Tuning a helical minibinder against a WXG100 family protein

The target was a WXG100 family type VII secretion target from Streptomycetaceae, and the binder was a 67-residue minibinder.

Target sequence: MGSMSLHYAGIDSAITDLEAHSKTMHEAMTSLQDYLNSKINHELQGDYAVAAGQLATTLHNADGQMTQKITAAHQALTEIRNVIKDADMRASTHFDHVQG

Starting design: MARRLARDLVSLSEFVDDFSYFIDLLTSAIDKFIRAVPDSDDEIGRYFDRINEEFEDLLRSLRRAAR

Predicted structure:
């Protein structure tokens, strides 16, 4: 573990939390979708099957939309971490001449 | 560099608000199902409780990072 600023450690923790919680949440949503689909295929009739299907569809759509949002948040957090790292390197290596 | 960092932090704050909206939509949909199917078993409720808990923890972590 290298030397880190307070901002870097906080961002790194947020990335770790995002990855862990989003994975667990996705697994829970997928498990519920599978459970509902199993009830539809093996047990439910009529109105109950329709209601379970509607919920499973809502979960599927929400999971997809949230995955897109989570990916964007992950990219933003990663960029913040890269900016902090890049700023630290630039400050230490060059004051007279800037290279892209 | 400071501007890129500030912009990314503002973007994360806006994302937290959007994510709260998705939590509300999902909560409403599951609540509607539970009310419409009174015999819905406890398993659906347990999955929902777990999903809510993970949402709240993630939301808290993102709001901390966005401040």

The starting design laid two helices along the largely helical target. In helix 1, Leu5, Leu9, Leu12, Phe15, Phe19 and Phe22 followed the target from Ile80 back to Gln65, and Phe33 reached target Ala51, Ala52 and Leu55. Helix 2 ran back along the target from Tyr35 to Asp17, mixing hydrophobic packing with hydrogen bonds from binder Asp41, Glu54 and Ser61.

All structures and effects on binding described here were computed, and none was measured. Each variant was compared with the parent, meaning the best design up to that point.

1. Taken together, L5K and I51N were predicted to disfavor binding. Binder Leu5 had packed against target Ile80, and Ile51 against target Ala28 and Met29. The variant could not be placed with confidence, so its contacts were unknown. Putting polar groups on these greasy patches was probably costly, though either edit could have been responsible. The parent was kept.

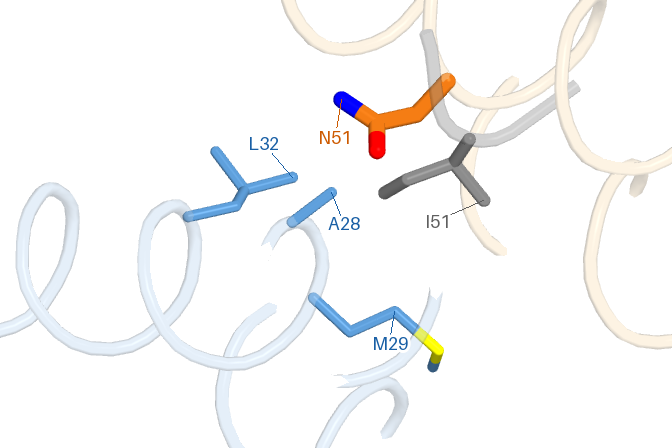
I51N near target Ala28, Met29 and Leu32, with the variant laid onto the earlier pose, the old side chain gray, the new one orange and target residues blue. In every panel, a dashed line is a polar contact in that particular model; the text goes by what most predictions agree on, which may be fewer bonds.

2. Basically, F19V pushed predicted binding upward. The phenylalanine in helix 1 had rested on target Met25 and Met66, whereas valine only grazed Met66. Nearby, binder Phe15 gained target Leu18, and Phe22 exchanged target Lys69 for Ala62. Removing a ring may have let a crowded stretch settle. This variant became the parent.

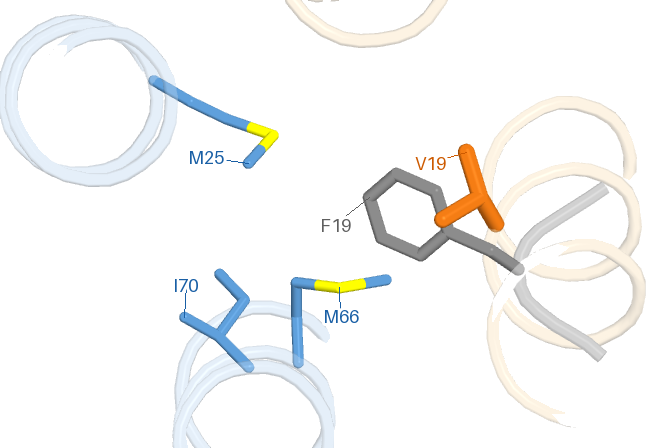
F19V beside target Met25, Met66 and Ile70.

3. With A6R, F22L and I51V included, the binder was expected to outbind the parent. Position 6 had no steady target contact either way. Leu22 kept the ring's contacts with target Ala62, Gln65 and Met66, while Val51 held target Met29 but gave up Ala28. Binder Leu26 gained target Thr58, Leu59 and Ala62, suggesting that smaller hydrophobic residues allowed a closer fit. No edit could be credited alone, and all three were carried forward.

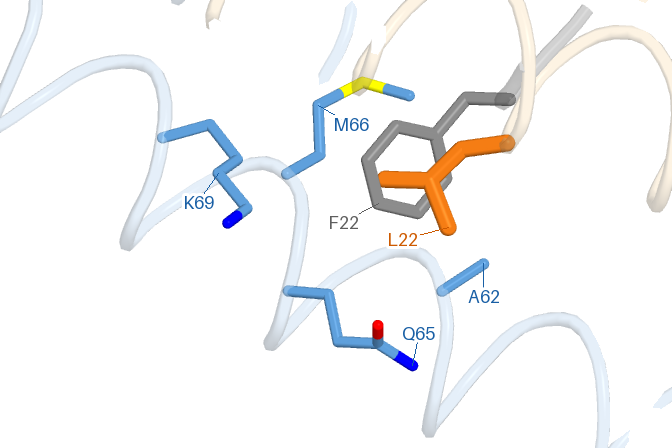
F22L with target Ala62, Gln65, Met66 and Lys69.

4. F33V left the design a much weaker predicted binder. Near the end of helix 1, the phenylalanine had spanned target Leu36, Ala51, Ala52 and Leu55, and valine reached only Leu55. Unlike position 19, this site seemed to need a large side chain to fill the space beside the target's small alanines. Phe33 stayed.

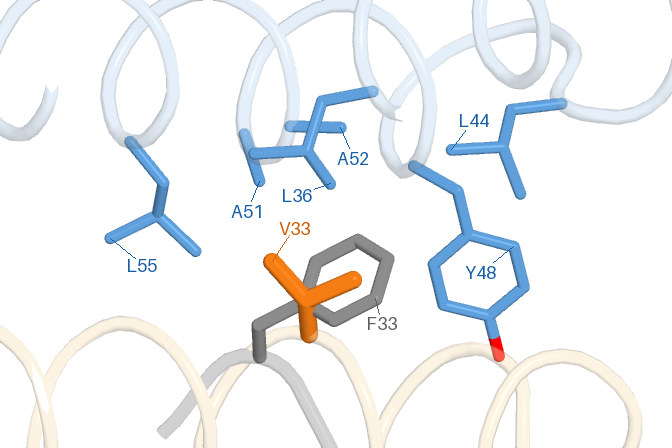
F33V among target Leu36, Leu44, Tyr48, Ala51, Ala52 and Leu55.

5. As a pair, Y47W and R64Q appeared to disfavor binding in the model. In helix 2, Tyr47 had packed on target Ser31, Leu32 and Tyr35. Tryptophan kept Leu32, turned toward Ala28, Met29 and Leu59, and hydrogen-bonded to the Ala28 backbone. Gln64 lost arginine's faint contact with target Asp17. The new contacts may not have repaid leaving Tyr35 or removing a positive charge near Asp17. Neither edit was kept.

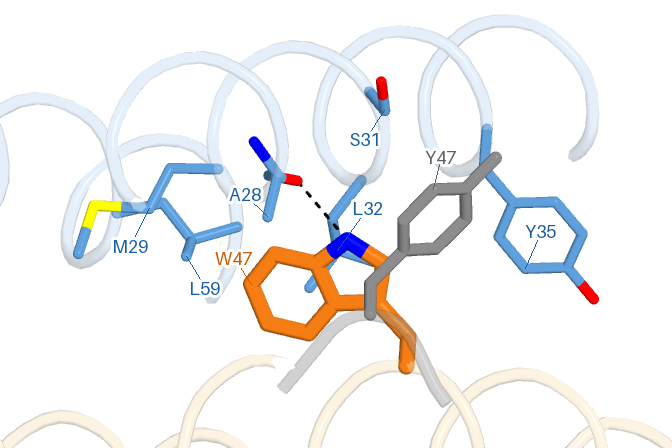
Y47W with target Ala28, Met29, Ser31, Leu32, Tyr35 and Leu59.

6. Overall, D8A, V37A, D57E and R67M moved predicted binding up. Ala8 still packed on target Ala76, Glu79 and Ile80, but no longer set a negative charge beside Glu79, and binder Arg4 gained a salt bridge to target Asp86. Ala37 and Glu57 kept their respective contacts with target Tyr48 and His21, while Met67 lost a backbone hydrogen bond to target His7. Relief of repulsion was a plausible but unisolated cause. All four edits joined the parent.

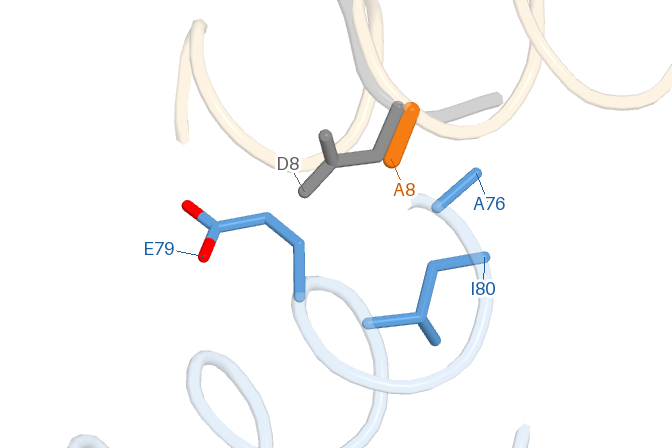
D8A next to target Ala76, Glu79 and Ile80.

7. Carrying S61A, the binder was predicted to fall far short of the parent. The serine, late in helix 2, had hydrogen-bonded to target Asp17, whereas alanine merely brushed Asp17 and Ala14. Since only a hydroxyl was removed, the likeliest explanation was that the target's carboxylate had lost an important partner. Ser61 was retained.

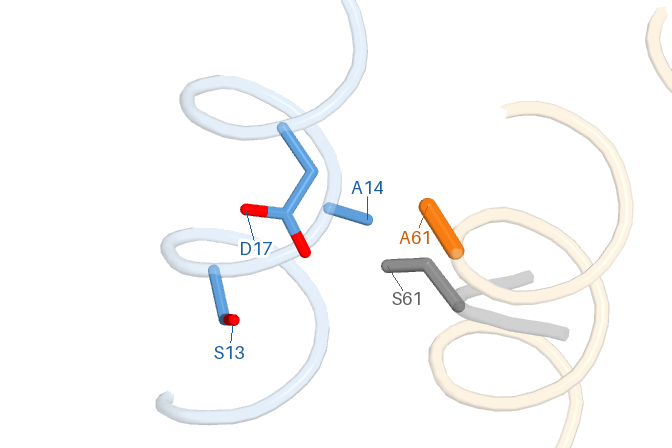
S61A beside target Ser13, Ala14 and Asp17.

8. R4M, I23V, D41V and A66M made for a far weaker binder in the prediction. Met4 could not replace arginine's salt bridges to target Glu79 and Asp86. Val41 lost aspartate's hydrogen bond to target Tyr35 and salt bridge to target Lys39. Val23 lost a faint contact with target Met66, and binder Met66 only skimmed target Met4, where alanine had packed. Losing charge pairs at both ends of the interface probably contributed, and the set was discarded.

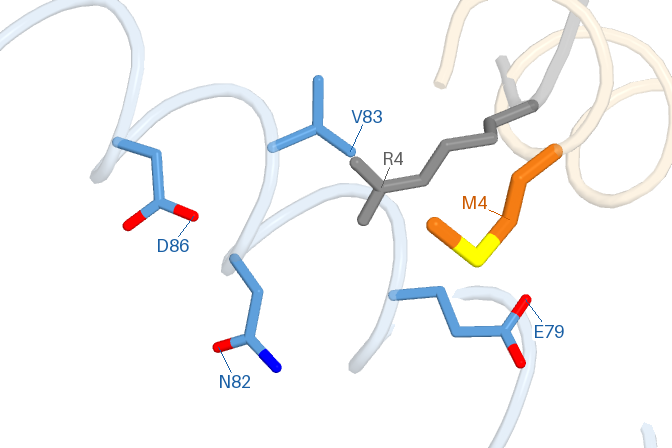
R4M with target Glu79, Asn82, Val83 and Asp86.

9. Taken together, L22M and E57K were computed to disfavor binding strongly. Met22 added target Ala62 and Lys69 to leucine's contacts with Gln65 and Met66, and Lys57 packed on target His21 as glutamate had. Farther away, binder Asp41 lost its salt bridge to target Lys39. The local contacts did not explain the drop, though methionine's flexibility or the charge reversal could have mattered. The parent stood.

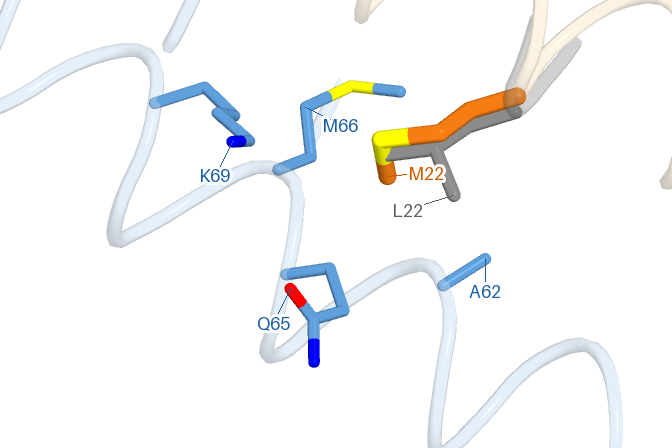
L22M with target Ala62, Gln65, Met66 and Lys69.

10. T27S and A36V pushed modelled binding upward. Position 27 had no steady target contact before or after, and Val36, at the end of helix 1, touched target Tyr48 and Ala51 only lightly, much as alanine had. Binder Ser40 took over the hydrogen bond to target Tyr35 from Asp41, which also lost its salt bridge. Any benefit seemed indirect, perhaps a shift around the turn between the helices. Both edits were carried forward.

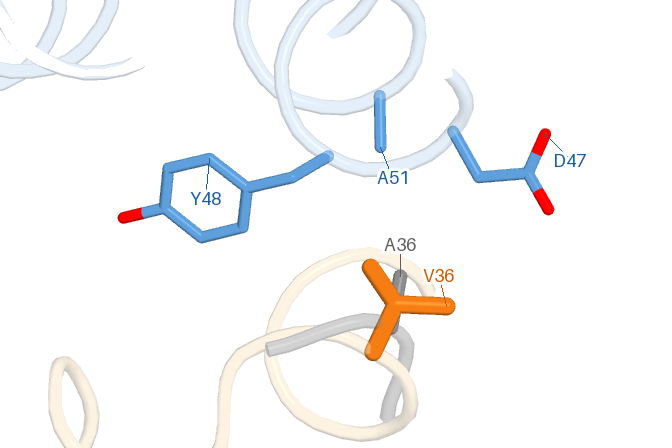
A36V near target Asp47, Tyr48 and Ala51.

11. With F48L in place, the binder was expected to underperform the parent. Neither side chain at this helix 2 position made steady contact with the target, yet binder Val51 lost target Ala28 and Met29, and Val19 lost target Lys69. The ring may have braced the binder's own core, holding other residues in position. Phe48 stayed.

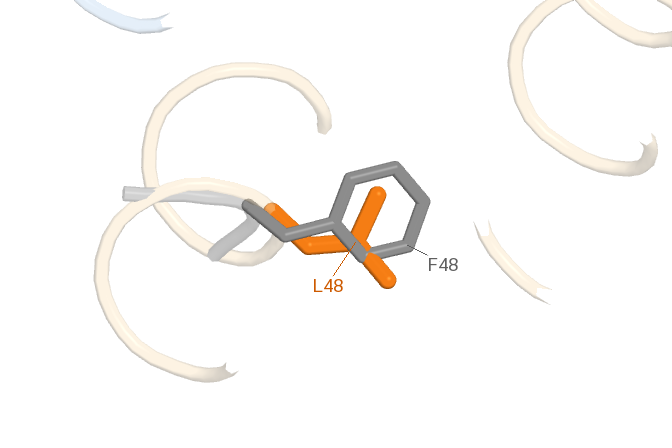
F48L, with no target residue close enough to be drawn.

12. I44L and E53R left a much weaker predicted binder. Ile44, early in helix 2, had packed on target Leu32 and Tyr35, while leucine kept only Tyr35. Position 53 had no steady target contact in either form. Leucine's different branching may have fitted poorly, although the charge reversal could also have disturbed the binder. Both edits were dropped.

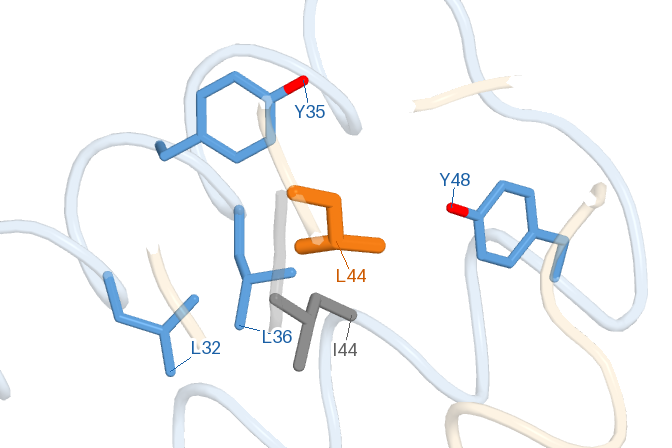
I44L with target Leu32, Tyr35, Leu36 and Tyr48, the old binder laid onto the new pose.

13. In combination, R50M, E54K and L58A appeared to disfavor binding heavily in the model. Met50 kept target Ala28 but lost Thr24. Lys54 still packed on target Thr24 and Met25 but lacked glutamate's hydrogen bond to His21, and Ala58 no longer reached target Leu18. Binder Glu57 picked up a hydrogen bond to His21, apparently too little to offset the thinner packing along helix 2. The parent was unchanged.

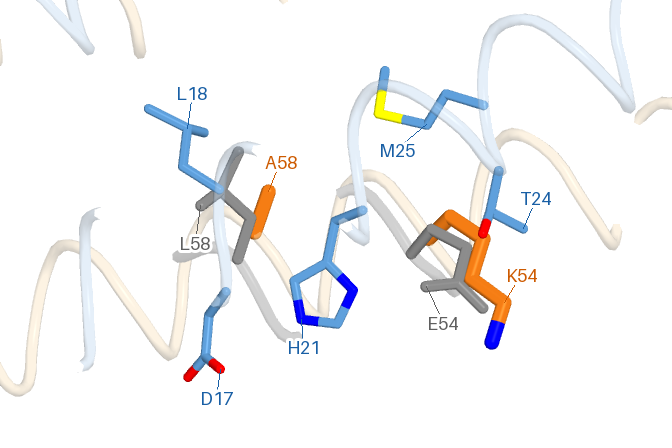
E54K and L58A with target Asp17, Leu18, His21, Thr24 and Met25.

14. Basically, F55I sent predicted binding downward. Both side chains packed on target Met25, so that contact did not account for the result. Elsewhere, binder Arg64 lost its salt bridge to target Asp17, and Leu9 and Val19 lost target Met4 and Lys69, respectively. The ring may have helped set the spacing of the binder's helices, and it was retained.

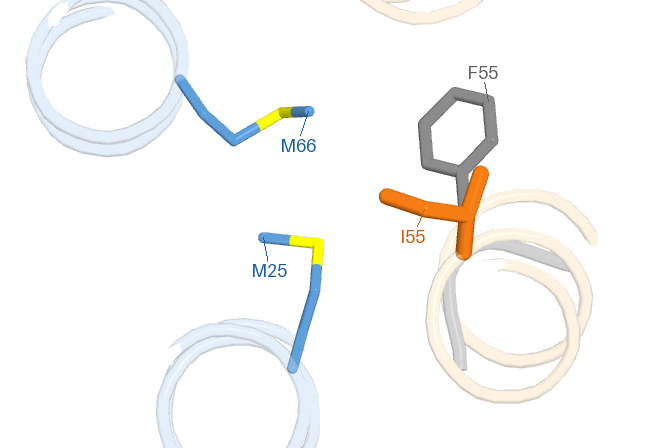
F55I beside target Met25 and Met66.

15. As long as F15R, E54W and A65F were included, the binder was predicted to trail the parent by a wide margin. Phe15 had packed on target Lys69, Ile70 and Ala73. Arginine lost Ile70, touched Ala72 and Ala73, and brought a positive charge close to Lys69. Trp54 gave up the hydrogen bond to target His21, while Phe65 added target Gly10 to the existing Ile11 contact. Repulsion and the missing bond were both plausible causes, and none of the edits was kept.

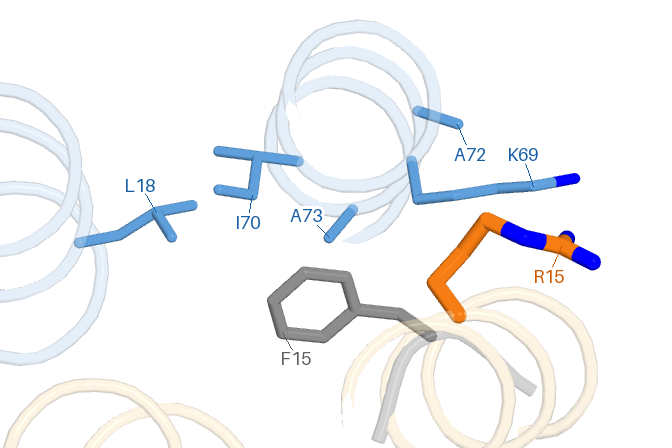
F15R with target Leu18, Lys69, Ile70, Ala72 and Ala73.

16. V36L left the design a weaker binder by prediction. Valine had lightly touched target Tyr48 and Ala51, whereas leucine grazed only Ala51. Binder Ser40 also lost its hydrogen bond and packing with target Tyr35, contacts that had arrived with the variant introducing Val36. This suggested that valine's compact shape helped position the turn, and it stayed.

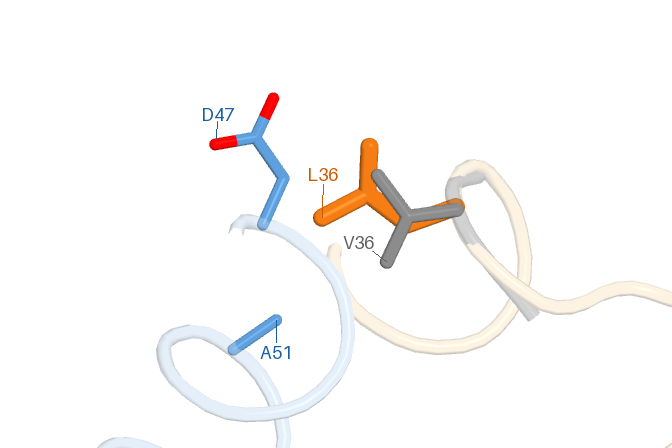
V36L near target Asp47 and Ala51.

17. Taken together, F33Y and E54Q were predicted to work against binding. Tyr33 kept target Ala51, Ala52 and Leu55 but lost Leu36 and Tyr48, and the hydrogen bond to target Tyr35 passed from binder Ser40 back to Asp41. Gln54 preserved glutamate's contacts, including the hydrogen bond to target His21. A hydroxyl in a hydrophobic pocket was the more visible suspect, though losing glutamate's charge could also have counted. The parent was kept.

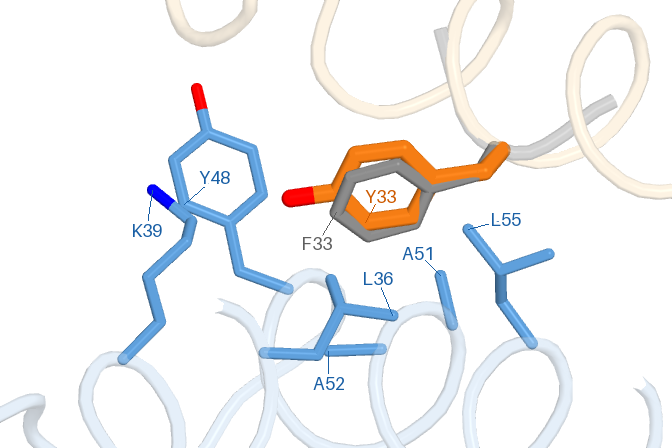
F33Y among target Leu36, Lys39, Tyr48, Ala51, Ala52 and Leu55.

18. L9Y, F15L, S40K and L58F drove predicted binding sharply down. Tyr9 kept target Ile80 and traded packing on Met4 for a hydrogen bond to His7. Leu15 exchanged target Ile70 for Ala72, and Lys40 lost serine's hold on target Tyr35. Phe58 added target Met25 and Ile70 to leucine's contacts, but may have crowded the interface. The causes could not be separated, and all four edits were discarded.

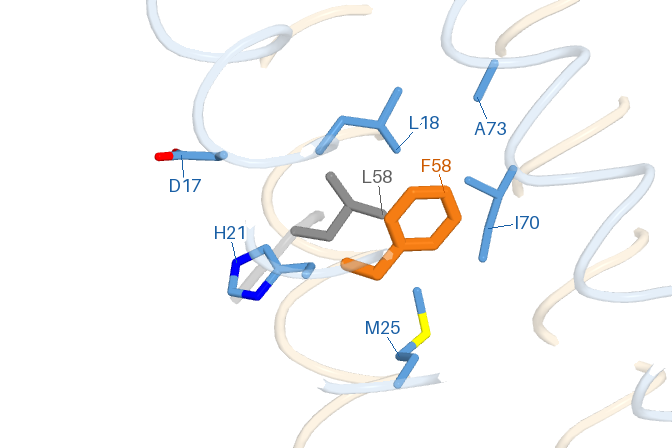
L58F with target Asp17, Leu18, His21, Met25, Ile70 and Ala73.

19. With L9A included, the binder was expected to track the parent closely. Leucine had packed on target Met4 and Ile80, while alanine made no steady contact. Binder Leu5 shifted from target Leu6 to Val83, which may have compensated, or the leucine's contacts may simply have added little. With no clear gain, Leu9 stayed.

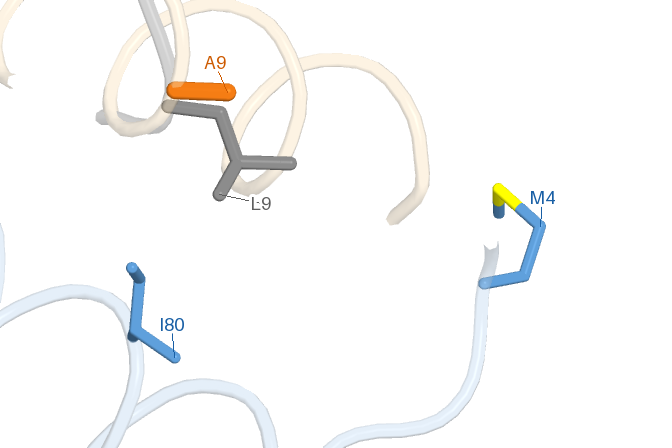
L9A near target Met4 and Ile80.

The best design overall was variant 10, which carried A6R, D8A, F19V, F22L, T27S, A36V, V37A, I51V, D57E and R67M. Its interface was modelled with confidence, and its predicted binding was far better than that of the starting design.

Final design: MARRLRRALVSLSEFVDDVSYLIDLLSSAIDKFIRVAPDSDDEIGRYFDRVNEEFEELLRSLRRAAM

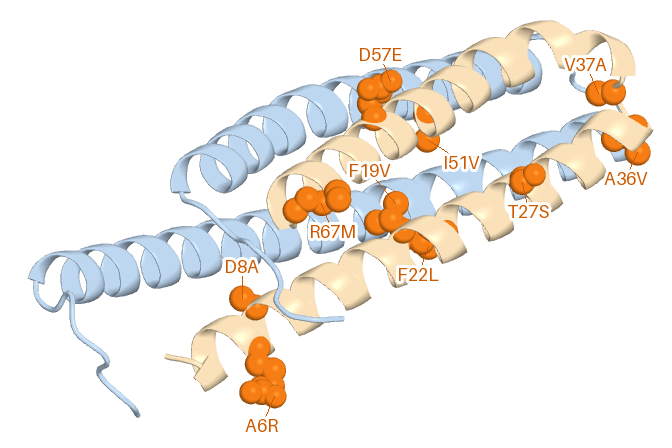
The final complex, with the target pale blue, the binder pale orange and side chains that differ from the start as orange spheres.

The predictions favored a long hydrophobic face with side chains sized to each site. Single edits gave the clearest evidence. The binder fared best with phenylalanine at 33, facing target Leu36, Ala51, Ala52 and Leu55, and with valine at 19 and 36. Phenylalanines at 48 and 55 also mattered, probably as structural support, whereas Leu9 was dispensable. Grouped edits were consistent with keeping binder Phe15, Leu22, Ile44, Tyr47, Val51 and Leu58.

Among polar contacts, the best supported was the hydrogen bond from binder Ser61 to target Asp17. More tentatively, the predictions favored Arg4 and an uncharged position 8 opposite target Glu79 and Asp86, Glu54 against target His21, and a hydrogen-bonding partner such as Ser40 for target Tyr35. They argued against like charges near target Glu79 or Lys69, polar groups on hydrophobic patches, and bulk added merely to touch more of the target.